Side-chain changes in an antibody Fv modelled against segregation/condensation protein A

A largely helical surface that mixes aromatic and aliphatic side chains with charged groups poses a chemical problem: a binder must cover the nonpolar parts without stripping water from polar groups it cannot pair. Here that surface belongs to segregation/condensation protein A from Eubacteriales, and the binder is an antibody Fv. All structures and outcomes are computed predictions, and no affinity is measured.

Target sequence: MDYFKINKYSSIEENILYISKNIIELLKGSEKEFGKIVELYEKKFFTEMSVNIETSIYLAILFLFGIGKIDIENKKIKLVVE

Starting design: VH: QVQLVQSGAEVKKPGASVKVSCKASGYTFTDALIHWVRQAPGQGLEWMGYITVVDGKTNYHQNFKDRVTMTRDTSISTAYMELSRLRSDDTAVYYCARTLFTIFGIYYPDPWGQGTTVTVSS VL: DIVMSQSPSSLSASVGDRVTITCKSSQSWTFERVAGRLLAWYQQKPGKSPKLLIYWVSNRYSGVPDRFSGSGSGTDFTLTISSLQPEDFATYYCQQGGLRLTFGQGTKLEIK

Predicted starting complex, target first:
Amino acid sequence: MDYFKINKYSSIEENILYISKNIIELLKGSEKEFGKIVELYEKKFFTEMSVNIETSIYLAILFLFGIGKIDIENKKIKLVVE
Amino acid sequence: QVQLVQSGAEVKKPGASVKVSCKASGYTFTDALIHWVRQAPGQGLEWMGYITVVDGKTNYHQNFKDRVTMTRDTSISTAYMELSRLRSDDTAVYYCARTLFTIFGIYYPDPWGQGTTVTVSS
Amino acid sequence: DIVMSQSPSSLSASVGDRVTITCKSSQSWTFERVAGRLLAWYQQKPGKSPKLLIYWVSNRYSGVPDRFSGSGSGTDFTLTISSLQPEDFATYYCQQGGLRLTFGQGTKLEIK
């Protein structure tokens, strides 16, 4: 077991922009369900998955939805193409 | 200060429609969504749906999907909820409530409007 | 959709008492399960709109007295009032969901 580089995340607010950027990268190419986003996030960014990180991903998705960068339909999350 | 101010009480007959307004102030209206929640006398809170202010997209609870229309007018920072084909069991207080989308937001309805009493009787 | 069950539906208590209200959620899929962890508590007095007390399970909203506390995990959540004051007699609701909202049926806290 290795230590993930992201152990130093100390607050959800400090990490939302970083996590939002990473979620946008994961959504390039296809829409995905939340569970798949969490799975890919761990694999790509070498994050030790925890309740705090999973919750922060959810909050970032709400943020991205609220500012119009993603859409959620039929349990699928996708980038809004502009 | 952040406020949601709703239109006044309404008395309607069965079969009519009602349109309740919710005027927002003290924040950027397009940064949020507006929920509509009703409460029948002596009963709990019943979520009806939301409208995303920036683009007008709506999501309605299944129980209201065929009868409710939520709109907004960004030029006057006002959201609207219209309920058609009213029945006596639509008698309730209707609330609007804001969820603000920021990286520092708490993502819960706050504040709530003062409520609009709609009475449906013959 | 998530279903929220509150208990008790009503409660009689005296000023100074410690009271506990519980809220239990259901889960239907991963997105809604995570939304359940973002649980809030509201207070509503007769003729008034609901007021936010607790967000994210355990965080007191600005201006909420220390006697209010929230706790819980998974599907089971608790609001505790450590020493009731006269102004605390009201109806309390739990709520979860960030977009589609689900409320518990409420707990009426009465003086007795």
């Amino acid at each position: 077991m290795d230590y993930f580089k992201i152990n130093k995340y100390s607050s959800i607010e400090e990490n939302i922009l970083y996590i939002s950027k990473n979620i946008i990268e994961l959504l390039k190419g296809s829409e995905k369900e939340f569970g798949k986003i969490v799975e890919l996030y761990e694999k790509k960014f070498f994050t030790e998955m925890s309740v705090n990180i999973e919750t922060s991903i959810y909050l970032a998705i709400l943020f991205l939805f609220g500012i119009g960068k993603i859409d959620i339909e039929n349990k699928k999350i996708k980038l809004v193409v502009e | 200060q952040v406020q949601l101010v709703q239109s006044g009480a309404e008395v309607k007959k069965p079969g009519a429609s009602v349109k309740v307004s919710c005027k927002a102030s003290g924040y950027t209206f397009t940064d949020a969504l507006i929920h509509w929640v009703r409460q029948a006398p002596g009963q709990g809170l019943e979520w009806m749906g939301y409208i995303t202010v920036v683009d007008g997209k709506t999501n309605y609870h299944q129980n209201f999907k065929d009868r409710v229309t939520m709109t907004r007018d960004t030029s006057i920072s006002t959201a609207y909820m219209e309920l058609s084909r009213l029945r006596s069991d639509d008698t309730a207080v209707y609330y609007c409530a804001r969820t603000l989308f920021t990286i520092f937001g708490i993502y819960y309805p706050d504040p709530w409007g003062q409520g609009t009493t709609v009475t449906v009787s013959s | 959709d998530i279903v929220m069950s509150q208990s008790p539906s009503s409660l009689s208590a005296s000023v100074g008492d410690r009271v506990t209200i519980t809220c239990k959620s259901s889960q239907s899929w991963t997105f809604e399960r995570v939304a359940g962890r973002l649980l809030a508590w509201y207070q509503q007095k007769p003729g008034k709109s609901p007021k936010l007390l607790i967000y994210w399970v355990s965080n007191r909203y600005s201006g909420v007295p220390d006697r209010f506390s929230g706790s819980g995990s998974g599907t089971d959540f608790t609001l505790t009032i450590s020493s009731l004051q006269p102004e605390d007699f009201a109806t309390y609701y739990c709520q979860q969901g960030g977009l589609r909202l689900t409320f518990g049926q409420g707990t009426k806290l009465e003086i007795k």

Numbering runs sequentially along each chain and follows no antibody scheme. Binder residues are marked heavy or light. Each trial changes the template, meaning the best design so far, and is compared with it.

In trial 1, light T30R gives a binder predicted to be tighter than the template. The threonine only grazes target F34, whereas the arginine lies against target F34 and V38 and forms a salt bridge with target E54. The longer side chain plausibly helps by covering more nonpolar surface, with the charge pair a possible addition. The change is carried forward.

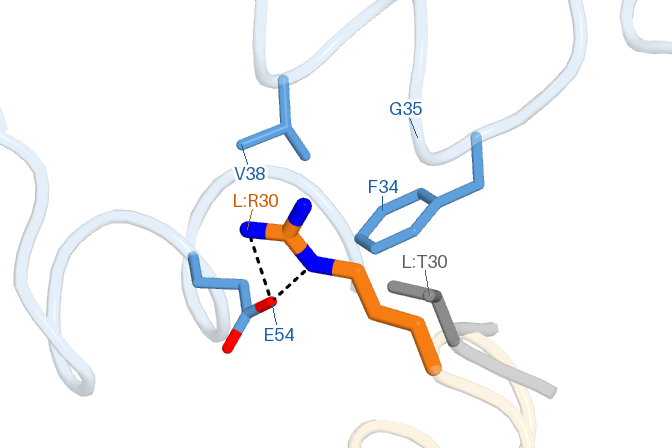
Light T30R, with the old side chain in gray, the new one in orange, and target F34, G35, V38 and E54 in blue. The close-ups each come from a single predicted structure, whose polar contacts are dashed; some don't hold up in repeat predictions, and the text doesn't count them.

In trial 2, heavy F101R makes the binder stick far less tightly in the prediction. The phenylalanine, in CDR-H3, rests on target L62 and G66, and with arginine the complex cannot be modelled reliably. A likely reason is the cost of burying a charge on this nonpolar patch. The template stands.

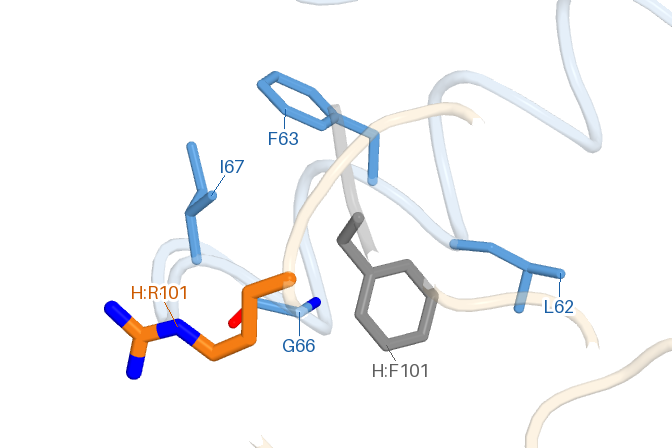
Heavy F101R beside target L62, F63, G66 and I67.

Following heavy F101L, heavy I103R and light L38V in trial 3, the binder is expected to bind far more weakly. In the template, heavy F101 meets target L62 and G66, heavy I103 meets target I16 and F63, and light L38 meets target Y58. The variant has no dependable placement and is dropped. Shrinking two hydrophobic side chains and charging a third probably disrupts the packing, though no single change can be blamed.

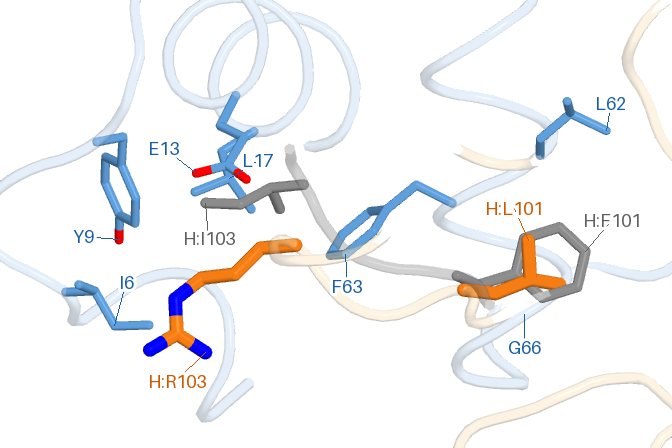
Heavy I103R and F101L near target L17, L62, F63 and G66.

In trial 4, heavy T52S, light F31S and light V34I together appear to impair modelled binding. Light F31 packs against target F34 and Y58, while its serine replacement only brushes F34. Light I34 adds target T55 to the valine's contacts, and heavy position 52 stays marginal. Elsewhere, some packing shifts and light R37 loses its salt bridge to target E54. Removal of the aromatic ring is a plausible but unisolated cause, and none of the changes is kept.

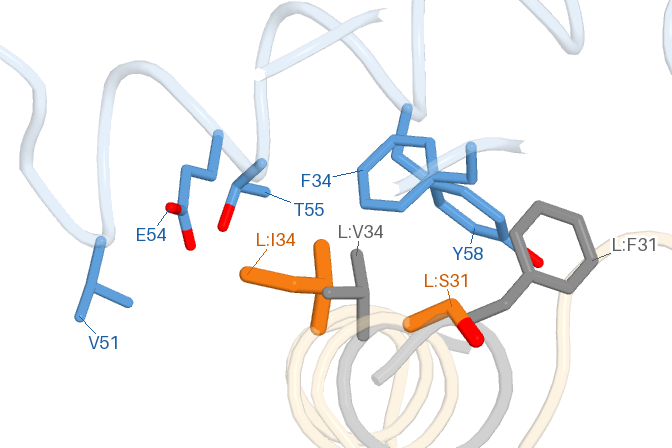
Light V34I and F31S with target F34, E54, T55 and Y58.

Trial 5 combines heavy F101H, I103L and Y107H, and the binder is predicted to be far looser than the template. The original residues together cover target I16, L59, L62, F63 and G66, and the variant yields no trustworthy complex. Histidine is aromatic but smaller and fairly polar, so it may suit this surface poorly, although the leucine could also contribute. The template is retained.

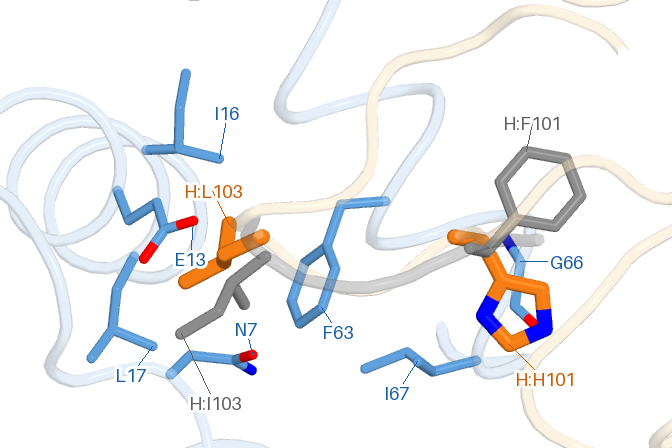
Heavy I103L and F101H near target I16, L17, F63 and G66.

In trial 6, heavy T102S leaves the binder sticking about as before in the prediction. Both side chains just skim target F63, suggesting that the threonine methyl does little. Added packing by heavy I103 and light F31 brings no clear benefit, and the threonine stays.

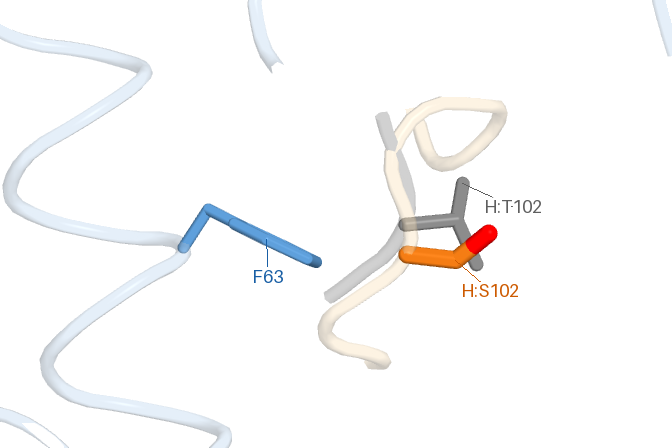
Heavy T102S beside target F63.

Following light R30D, F31I and R37Y in trial 7, computed binding is weaker. Both arginines give up salt bridges to target E54, along with packing on target V38 and V51. Light D30 touches target F34 and hydrogen-bonds to the backbone of target G35, light I31 keeps the phenylalanine's partners, and light Y37 scarcely reaches target T55. Light R33 now pairs with target E54. The loss of positive charge near that glutamate may matter, but it cannot be separated from the loss of the ring. The set is dropped.

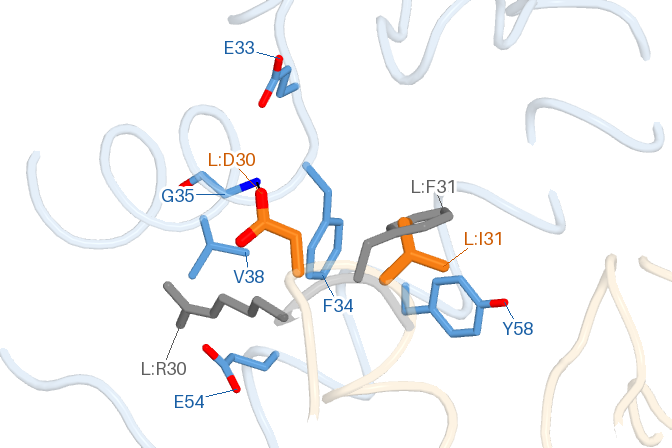
Light R30D and F31I with target F34, G35, V38, E54 and Y58.

In trial 8, heavy T52R appears to improve predicted binding greatly. The threonine, in CDR-H2, hardly reaches target F65 and G66. The arginine packs against target F65 and G68, hydrogen-bonds to the backbone of target F65 and I70, and takes over the salt bridge with target D71 from heavy K57. Its length and hydrogen-bond donors seem well matched to backbone carbonyls beside a carboxylate. The change joins the template.

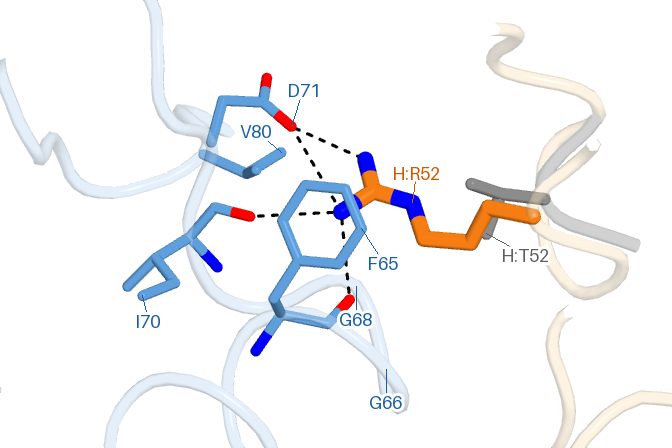
Heavy T52R among target F65, G66, G68, I70 and D71.

In trial 9, light V34M gives a binder predicted to be on par with the template. Methionine keeps the valine's contacts with target F34, E54 and Y58 and adds T55, while light R30 loses target V38. The extra length seems to offer no net gain, and the valine stays.

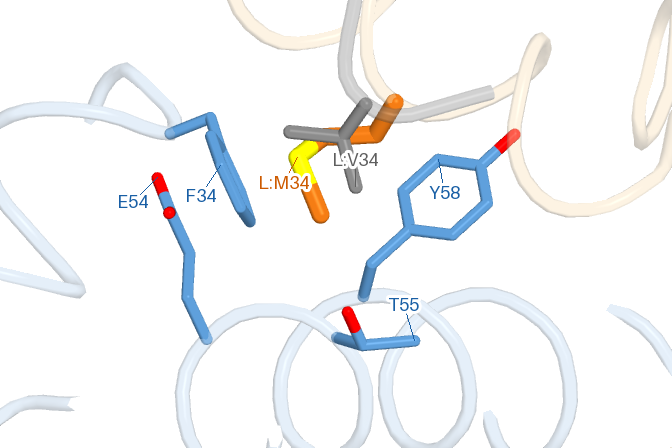
Light V34M with target F34, E54, T55 and Y58.

In trial 10, heavy I103V leaves the modelled binder holding about as tightly as before. Isoleucine contacts target L17 and F63 in this template, and valine contacts both as well as target I16. A slightly smaller branched hydrophobe apparently suffices, but the template is unchanged.

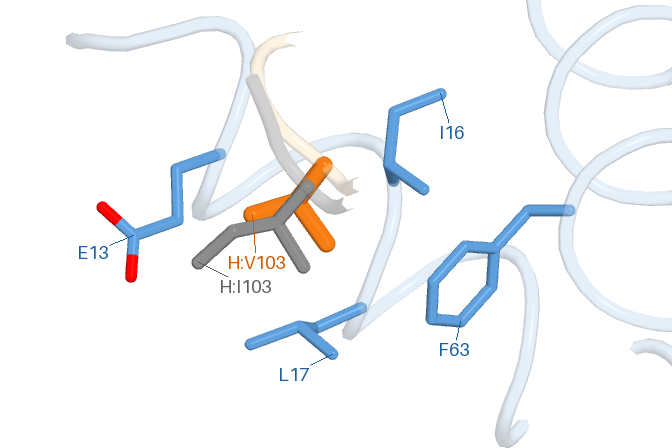
Heavy I103V with target E13, I16, L17 and F63.

Following light V34I in trial 11, the binder is expected to bind about as strongly as before. Isoleucine meets target F34, E54 and Y58 just as valine does, while light R30 loses target V38. The change is not kept, but its neutrality suggests that the loss in trial 4 comes from the other changes made there.

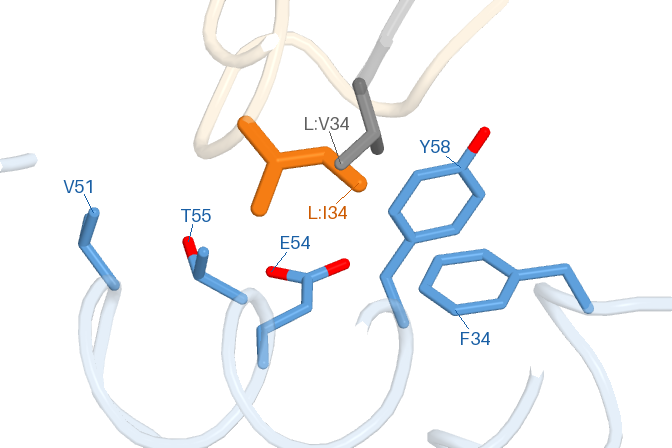
Light V34I with target F34, V51, E54, T55 and Y58.

In trial 12, heavy D31R, light W29D and light W56Q together appear to improve computed binding. Heavy D31 has no steady target contact, whereas the arginine lies against target I67. At light position 29, tryptophan packing on target K75 gives way to a salt bridge with that lysine. Light Q56 largely surrenders the tryptophan's contact with target L59. The new contacts may outweigh that loss, but credit belongs to the set, and all three are carried forward.

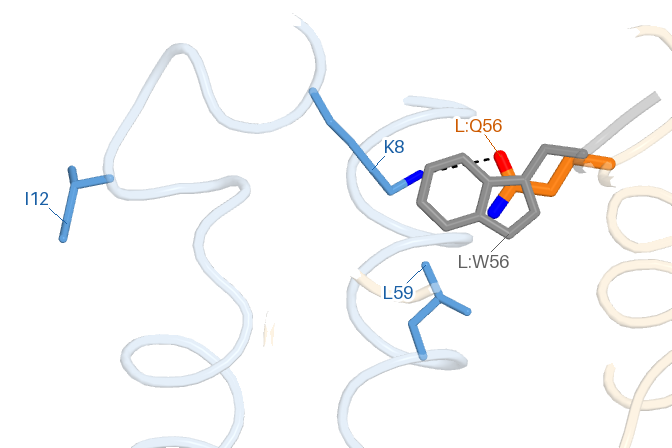
Light W56Q near target K8, I12 and L59.

In trial 13, heavy F104E gives a binder predicted to roughly match the template. The phenylalanine only brushes target K8, Y9 and I16, and the glutamate lies against target E13. Tolerance of like charges so close together suggests a position open to solvent. The phenylalanine stays.

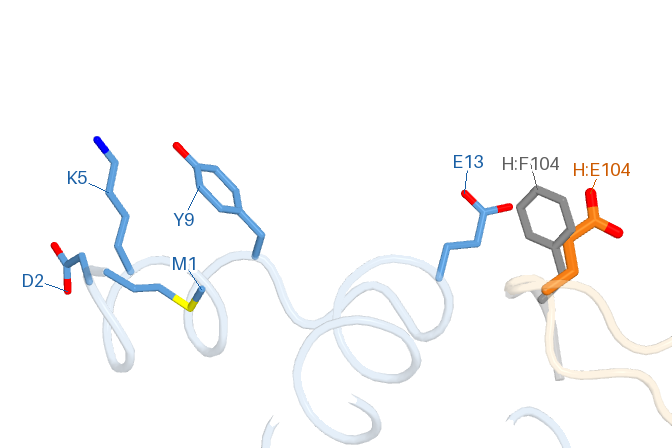
Heavy F104E near target K5, Y9 and E13.

In trial 14, heavy R52Y makes the binder stick far less tightly in the prediction. Tyrosine touches target G66 and hydrogen-bonds to the backbone of target G66 and G68, but forfeits the arginine's bonds to target F65, I70 and D71. Heavy K57 and F101 also lose contact with target D71 and F63, respectively. Bulk and a hydroxyl seem a poor substitute for the charged guanidinium group, and the arginine is retained.

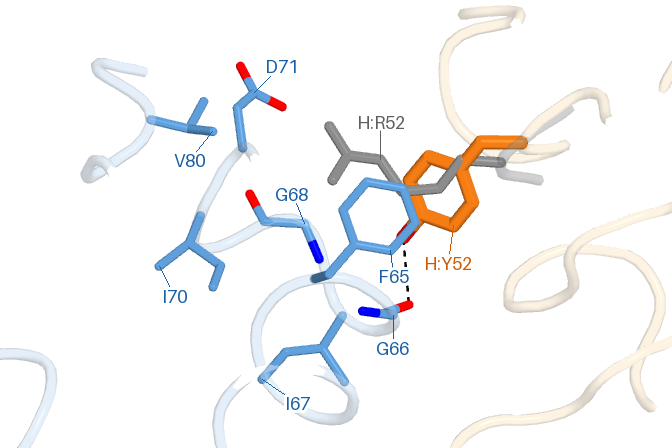
Heavy R52Y among target F65, G66, G68, I70 and D71.

Following heavy F104I in trial 15, modelled binding is about as strong as before. Like the phenylalanine, isoleucine makes only glancing contacts, here with target Y9, I12, E13 and I16. This again suggests a peripheral position, and the template stands.

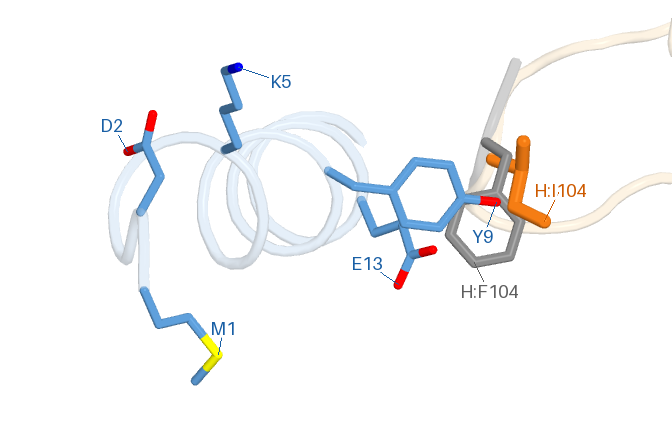
Heavy F104I near target K5, Y9 and E13.

In trial 16, heavy T102S, heavy F104R and light R30L together appear to have little effect on predicted binding. Both heavy positions remain at the margin. Light L30 keeps the contact with target F34 but loses target V38 and the salt bridge to target E54. Packing may therefore matter more than charge here, although compensation among the changes is possible. None is kept.

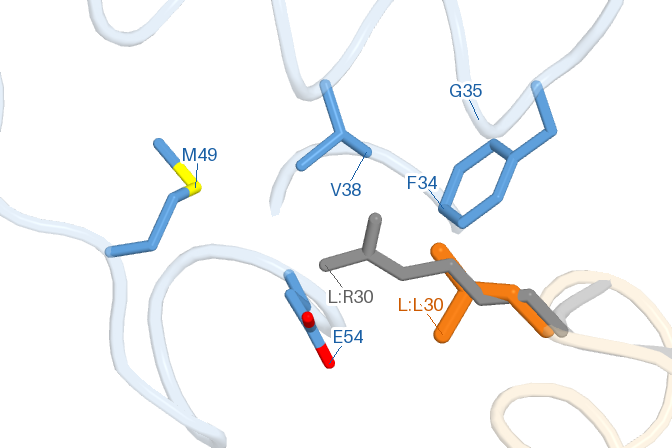
Light R30L with target F34, V38, M49 and E54.

The best design overall is that of trial 12, which carries heavy D31R and T52R and light W29D, T30R and W56Q. It is predicted to bind far better than the starting design, and its interface is modelled with confidence.

Final design: VH: QVQLVQSGAEVKKPGASVKVSCKASGYTFTRALIHWVRQAPGQGLEWMGYIRVVDGKTNYHQNFKDRVTMTRDTSISTAYMELSRLRSDDTAVYYCARTLFTIFGIYYPDPWGQGTTVTVSS VL: DIVMSQSPSSLSASVGDRVTITCKSSQSDRFERVAGRLLAWYQQKPGKSPKLLIYQVSNRYSGVPDRFSGSGSGTDFTLTISSLQPEDFATYYCQQGGLRLTFGQGTKLEIK

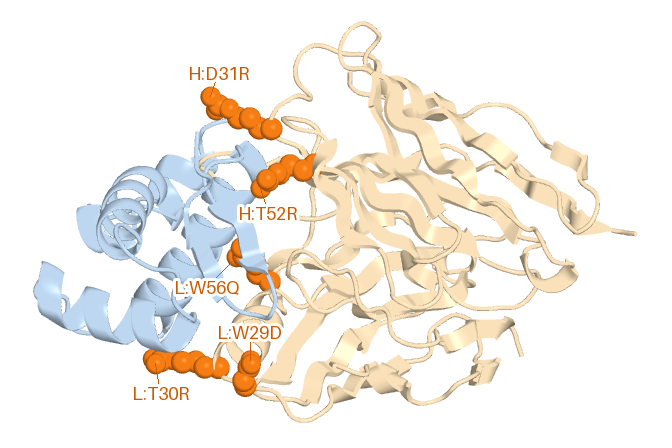
The whole final complex, with the target in pale blue, the binder in pale orange and side chains that differ from the start as orange spheres.

The predictions favor a hydrophobic center, with heavy F101 and Y107 over the target helix bearing L59, L62 and F63, and isoleucine or valine at heavy position 103 against target L17 and F63. They strongly favor arginine at heavy position 52, where it reaches both the target backbone and target D71. Around target F34, E54 and Y58, they favor arginine or possibly leucine at light position 30 and accept valine, isoleucine or methionine at light position 34. Support for light D29, F31, R37 and L38 and for heavy R31 and Y107 rests on contacts and combined changes only. Heavy position 104 tolerates varied chemistry, and heavy position 102 accepts serine. The predictions disfavor arginine at heavy position 101, threonine or tyrosine at heavy position 52, and combinations that make the hydrophobic contacts smaller and more polar or remove both light R30 and R37 from beside target E54.